Biochemist: The target is a bacterial Ig domain-containing protein from Heyndrickxia: MIQQSPANRSGLRTVTNFSKKVTGTAEPYAKITVKAGKTTIGTGKAGKNGEFAAKIQPQSIGRKLYVYATDAARHTGKAAATTVKPPAPSAQGVKAGATKVTGTALSGSKVYVKTGKTAIGHAVAEKNGRFTVKIKKQKAGAKLSLYAVKNGIWSDAKTITVQK

The starting design is a 76-residue minibinder: DLEDYEIKRYRIRVRAAGLEFSVEVEGPDSPRSRDHAEFFQSLGQLRLADLSPRAARREWREFEREVRLSFRQLLQ

Predicted starting complex, target first:
């Protein structure tokens, strides 16, 4: 069993509130146990390449999950932890001079658009998931990061490069 | 599993409608927390721009709650 405290080195992929599995990498053939609190919510086994998928029922945004890997030699490490996130937004391409960004995100989530560390727009995704964020014009080549936020939990970024 | 970070205070200040607003929150002493603080600084200025003083106070209350919730989640 191998876990790595640095999140990306644990080999855990992002879990969203729509995820029906927890995936990642571990020691080959390790038994995988996924817990929410003290409850086991899924199990799996890493293959010969270390890849695993443990089926789960979808979990609420903000729920902390603990993933354990146990090898045949009873190797024990600390659980890898992850927090259930909203899904990253989807977005249409953006051309230079555009004054809005459109796309879809989790219904009711707050959608933020930023360039570097600076906020350039925000909106709330509608019931159907659609959003429109007003922005000031951006130059071609600018990199925009979009996030959906629910209950203070941020999605992974959707990155767009502004087109000519 | 005692944590490997120090707690730092972050202050977000916004001037709008002739008023000055601020909120102070705690978060890990980390680049992610600093990036969050810089983002909220800019977002607050964007959200409160061009509002009357009364509207700015209403908007600030919602914004402040959002900042507090976001930083609370960084601590978990």

Where do they meet?

Structural biologist: Two binder helices lie against target strands carrying Lys110, Tyr112, Lys114 and Thr118 through His122, and loops carrying Lys117 and Asn151 through Trp154. The structures and the changes in binding are all computed, not measured.

Biochemist: Is the S42R variant a poorer binder than the starting design, our first template?

Structural biologist: Yes, it is predicted to be far poorer. Ser42, in the binder's first helix, rests against target Thr118 and hydrogen-bonds to the backbone of Ala119. The variant has no reliable pose, but arginine is probably too long for such a close approach.

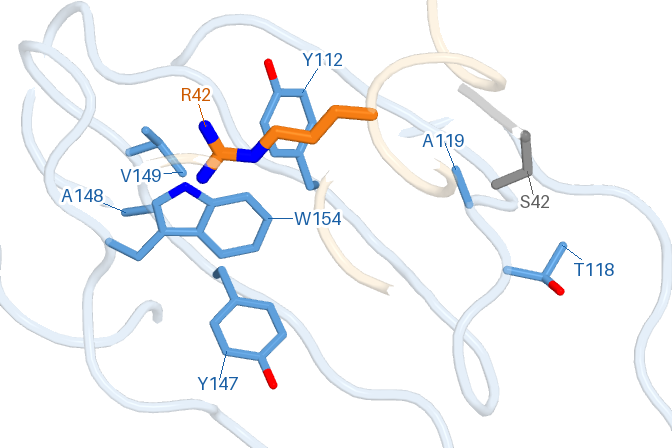
S42R laid onto the template's pose near target Thr118 and Ala119, with the old side chain gray, the new one orange and target residues blue. In every panel, a dashed line is a polar contact in that particular model; some don't hold up in repeat predictions, and the text doesn't count them.

Biochemist: What happens to binding with Q73L?

Structural biologist: Predicted binding weakens. Gln73, in the second helix, lies against target Ile153. Leucine might seem a natural partner for isoleucine, but the variant cannot be placed with confidence, so the contacts leave the loss unexplained.

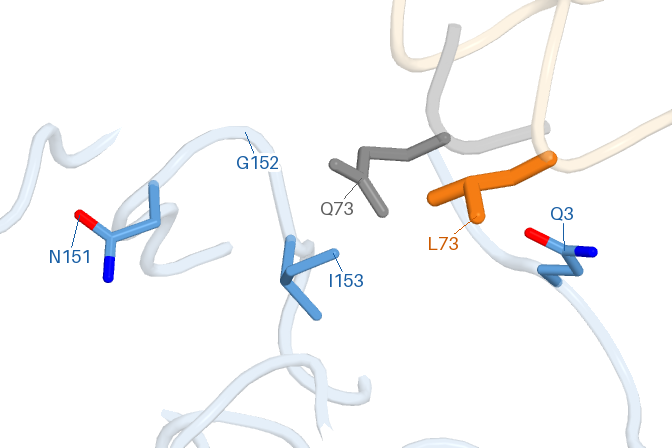
Q73L beside target Asn151, Gly152 and Ile153.

Biochemist: Does E66T favor or disfavor binding?

Structural biologist: It strongly disfavors binding in the prediction. Glu66, in the second helix, forms a salt bridge with target Lys110 and a hydrogen bond to Tyr112. The new pose is uncertain, but a short, neutral threonine presumably lacks the reach and charge for that job.

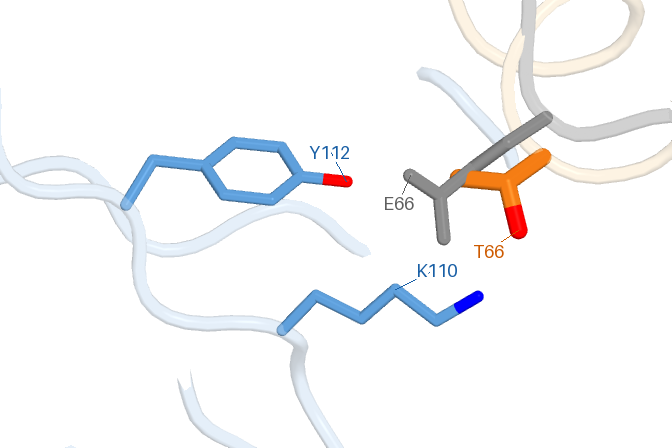
E66T laid onto the template's pose, with target Lys110 and Tyr112.

Biochemist: Compared with the template, does R47A improve binding?

Structural biologist: Yes, predicted binding improves greatly. Arg47, in the first helix, leans on target His122 but puts a positive charge close to Lys110. Alanine only grazes His122, and binder Glu66 loses its hydrogen bond to target Tyr112. Relief of charge repulsion probably outweighs both losses. This variant becomes the template.

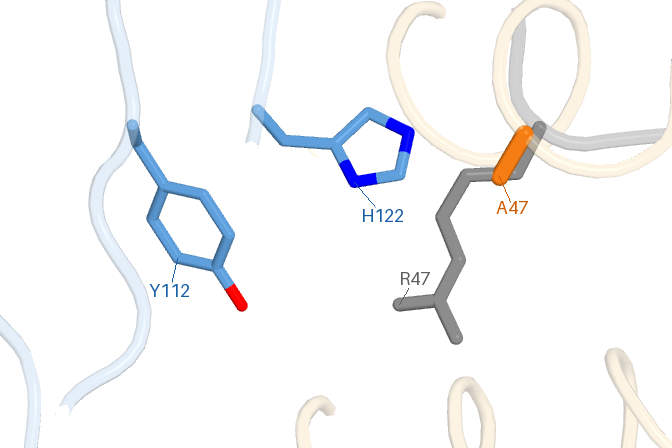
R47A near target Tyr112 and His122.

Biochemist: Is E38L predicted to be an improvement on that template?

Structural biologist: No, it is predicted to be a large step backward. Glu38, in the first helix, sits against target Lys117. No dependable pose emerges with leucine, though removing a negative charge beside a lysine is a plausible cause.

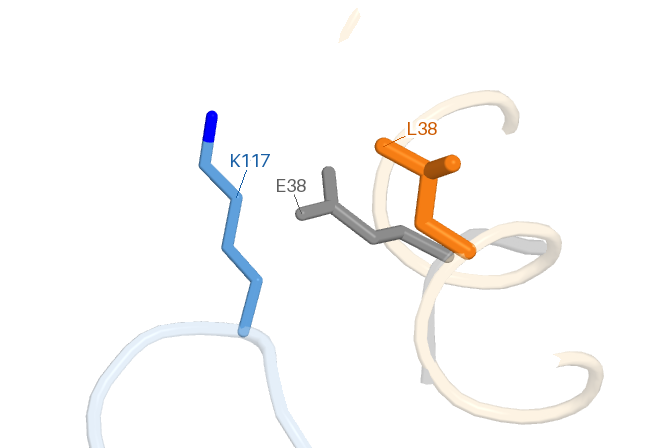
E38L beside target Lys117.

Biochemist: What is the likely effect of S42A?

Structural biologist: A large loss in predicted binding. Alanine lacks the hydroxyl with which binder Ser42 bonds to the backbone of target Ala119. Its placement is unreliable, but since small and large replacements both fare badly, that hydrogen bond appears to matter beyond size alone.

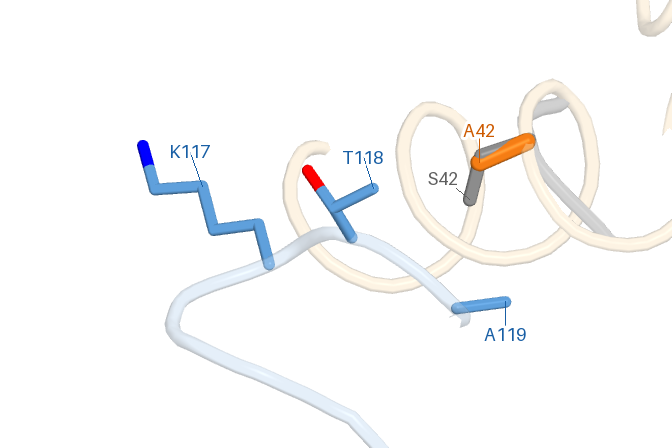
S42A laid onto the template's pose, with target Lys117, Thr118 and Ala119.

Biochemist: Is the Q73N variant a poorer binder than the template?

Structural biologist: No, it is predicted to be about equivalent. Binder Gln73 touches target Gly152 and Ile153 in this template, while the shorter asparagine keeps only Ile153. Set beside the leucine trial, this suggests that a polar amide suits the position at either length. The template retains glutamine.

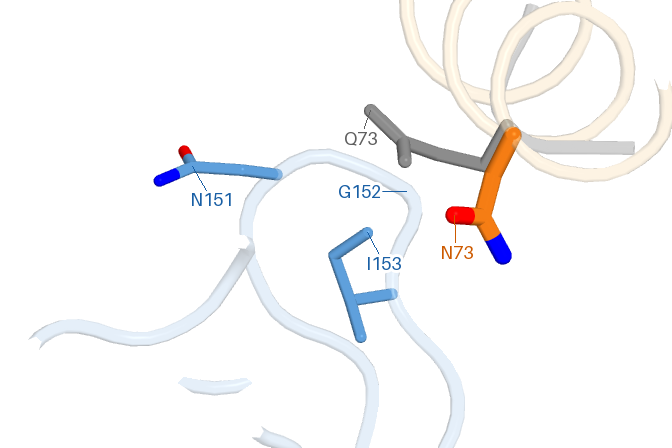
Q73N with target Asn151, Gly152 and Ile153.

Biochemist: What happens if we go with E38K?

Structural biologist: Modelled binding gets much weaker. The new lysine lies against target Lys117, just as the glutamate does. The contact survives, so the likely trouble is the swap from an attractive charge to a repulsive one.

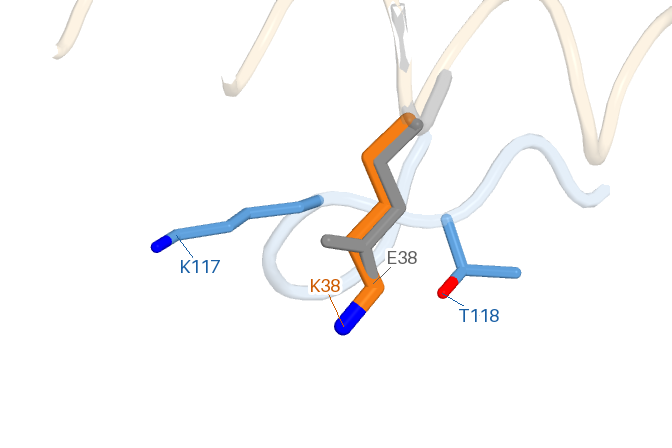
E38K near target Lys117 and Thr118.

Biochemist: Does E62K work for or against binding?

Structural biologist: Against it, as computed. Glu62, in the second helix, makes a salt bridge with target Lys110, whereas lysine finds no lasting contact with the target. This fits the idea that Lys110 prefers acidic neighbors to basic ones.

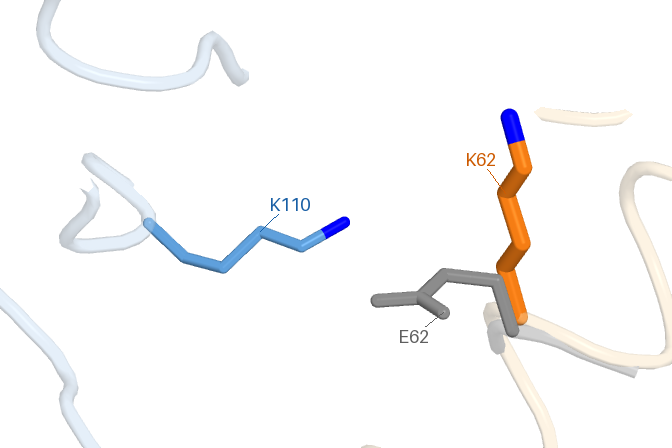
E62K with target Lys110.

Biochemist: Does the L43V version bind better than the template?

Structural biologist: No, predicted binding declines sharply. Leu43, in the first helix, nestles among target Tyr112, Ala119 and His122. Valine is also hydrophobic, but it is shorter and less comfortable in a helix. It may leave that space underfilled, although there is no trustworthy pose to confirm it.

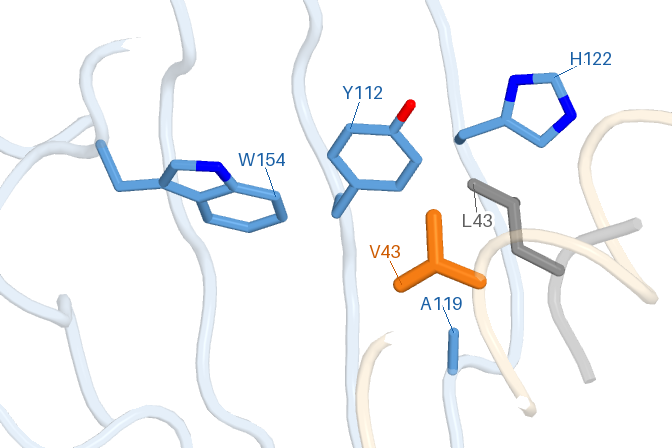
L43V among target Tyr112, Ala119 and His122.

Biochemist: Would E62Y be an improvement on the template?

Structural biologist: No, a large predicted setback. Binder Glu62's salt bridge to target Lys110 gives way to a glancing touch from tyrosine. Both swaps here remove the carboxylate and both do worse, which points to the charge pair as the useful feature.

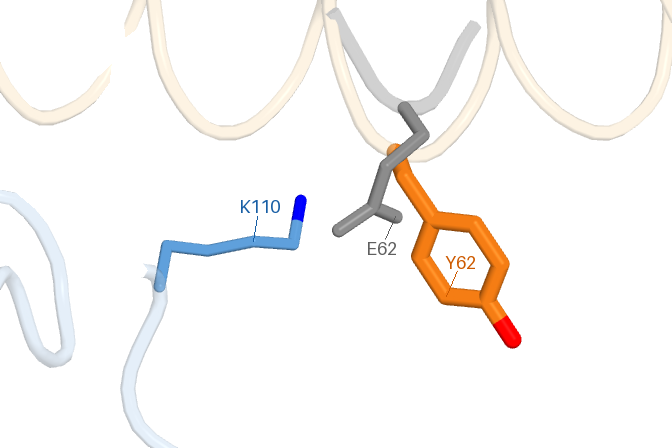
E62Y beside target Lys110.

Biochemist: What should we expect from E38W?

Structural biologist: A loss in predicted binding. Tryptophan stays against target Lys117 and adds a hydrogen bond to Thr118, while binder Leu46 gains contact with target Ala119. However, binder Phe39 loses its backbone hydrogen bond to target Lys117. The new contacts may partly offset the missing negative charge, since the loss is smaller than with leucine or lysine.

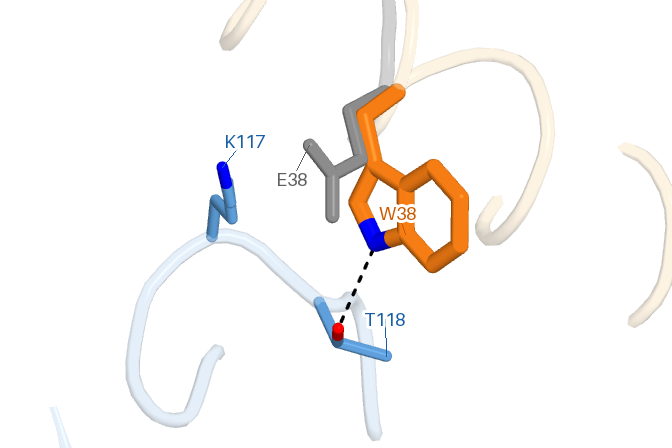
E38W with target Lys117 and Thr118.

Biochemist: Does L43Y make a poorer binder than the template?

Structural biologist: Yes, a far poorer one by prediction. The variant has no well-defined pose, but a large ring with a polar tip may not fit where binder Leu43 meets target Tyr112, Ala119 and His122. Together with valine, it suggests a narrow tolerance for shape.

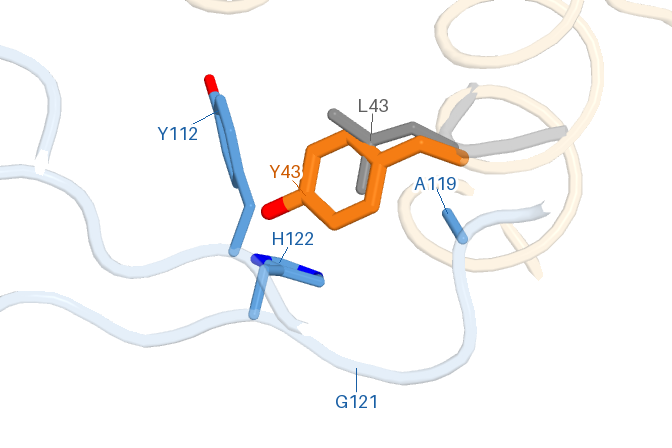
L43Y laid onto the template's pose, with target Tyr112, Ala119 and His122.

Biochemist: How does binding respond to S70T?

Structural biologist: It is predicted to improve. Ser70, in the second helix, hydrogen-bonds to target Trp154. Threonine preserves that bond and also presses against the tryptophan, so its extra methyl group probably adds nonpolar contact without displacing the hydroxyl. The template now carries R47A+S70T.

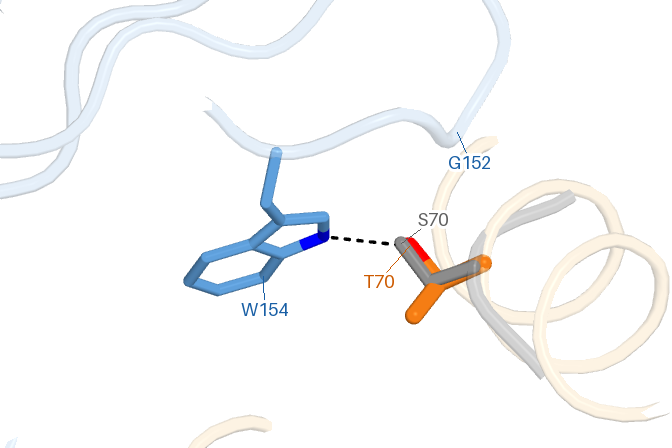
S70T near target Gly152 and Trp154.

Biochemist: Is F40W favorable or unfavorable for binding?

Structural biologist: Unfavorable, in the prediction. Phe40, in the first helix, rests on target Trp154. Tryptophan keeps that contact and reaches target Tyr112, while binder Glu62 and Glu66 gain salt bridges to target Lys110 relative to the current template. These apparent gains do not explain the result, and phenylalanine stays.

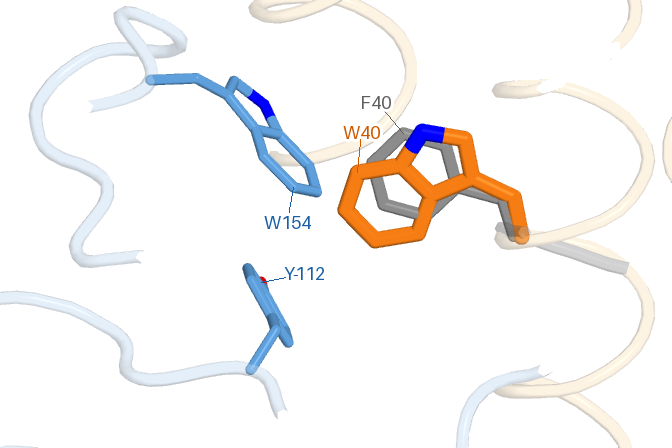
F40W with target Tyr112 and Trp154.

Biochemist: Relative to the template, does H36Y improve binding?

Structural biologist: No, computed binding declines. His36, in the first helix, lies against target Trp154, and so does tyrosine. Elsewhere, binder Glu66 trades its packing against target Lys110 for Tyr112. That shift may contribute, but the cause is unclear.

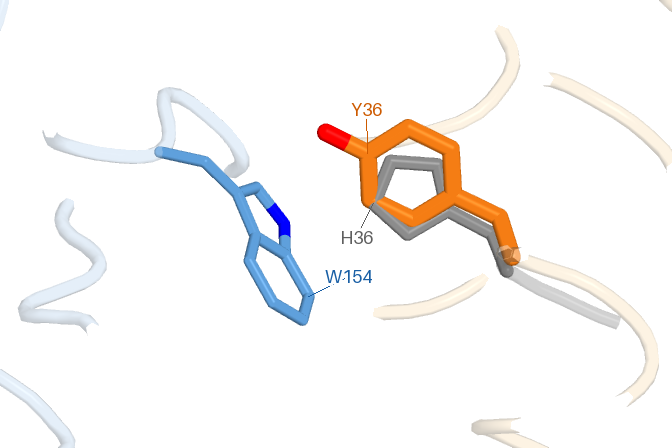
H36Y beside target Trp154.

Biochemist: Is H36R predicted to be an advance on the template?

Structural biologist: Yes, a predicted improvement. Arginine keeps histidine's contact with target Trp154, although it comes near the like charge of Lys114. Binder Asp35 leaves target Lys117 to form a salt bridge with Lys114, which may soften that repulsion. Binder Phe40 also gains contact with target Tyr112, and binder Glu62 with target Lys110. The benefit may come from this wider adjustment, and the swap is kept.

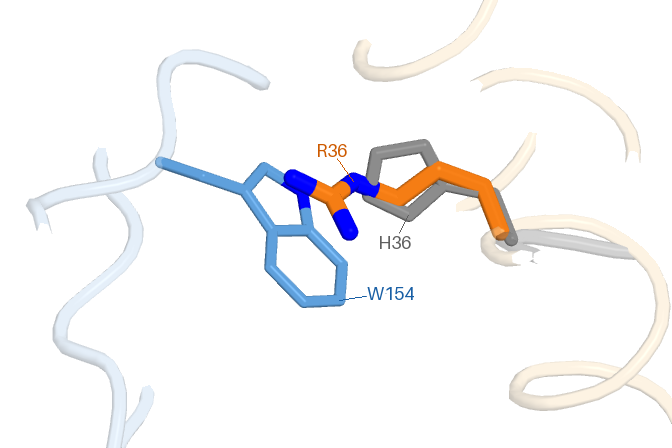
H36R beside target Trp154.

Biochemist: Which design comes out best overall?

Structural biologist: R47A+S70T+H36R, which has a confidently modelled interface and is predicted to bind far better than the start. Its sequence is: DLEDYEIKRYRIRVRAAGLEFSVEVEGPDSPRSRDRAEFFQSLGQLALADLSPRAARREWREFEREVRLTFRQLLQ

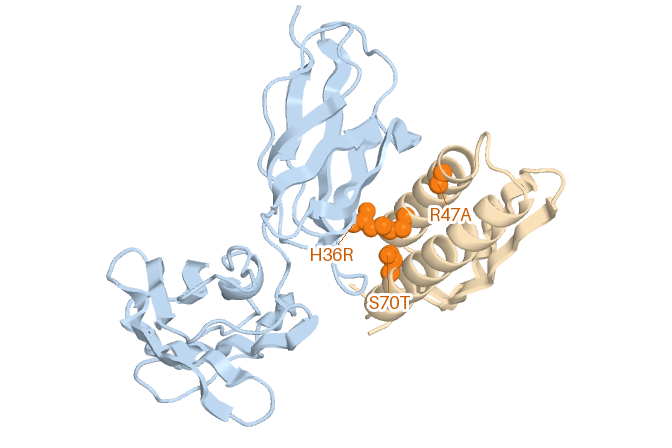
The whole final complex, with the target pale blue, the binder pale orange and the side chains changed by R47A+S70T+H36R as orange spheres.

Biochemist: So what does this target want from a binder?

Structural biologist: The predictions favor a closely fitted hydrophobic center. Binder Leu43 sits against target Tyr112, Ala119 and His122, and Phe40 against target Tyr112 and Trp154. Binder Phe39, Leu46 and Leu69 add packing, though no trial tests them. Small hydroxyl side chains are favored alongside: Ser42 for the backbone of target Ala119, and Thr70 for target Trp154. Arginine is preferred to histidine or tyrosine at binder position 36, and an amide to leucine at 73.

Around that center, the predictions favor acids facing the target's lysines: binder Glu38 by Lys117, and binder Glu62 and Glu66 by Lys110, with a small, neutral alanine at 47. They argue against positive charge at binder positions 38, 47 and 62, against giving up those acids or the Ser42 hydroxyl, against resizing Leu43, and against enlarging Phe40 to tryptophan, even though it touches more of the target.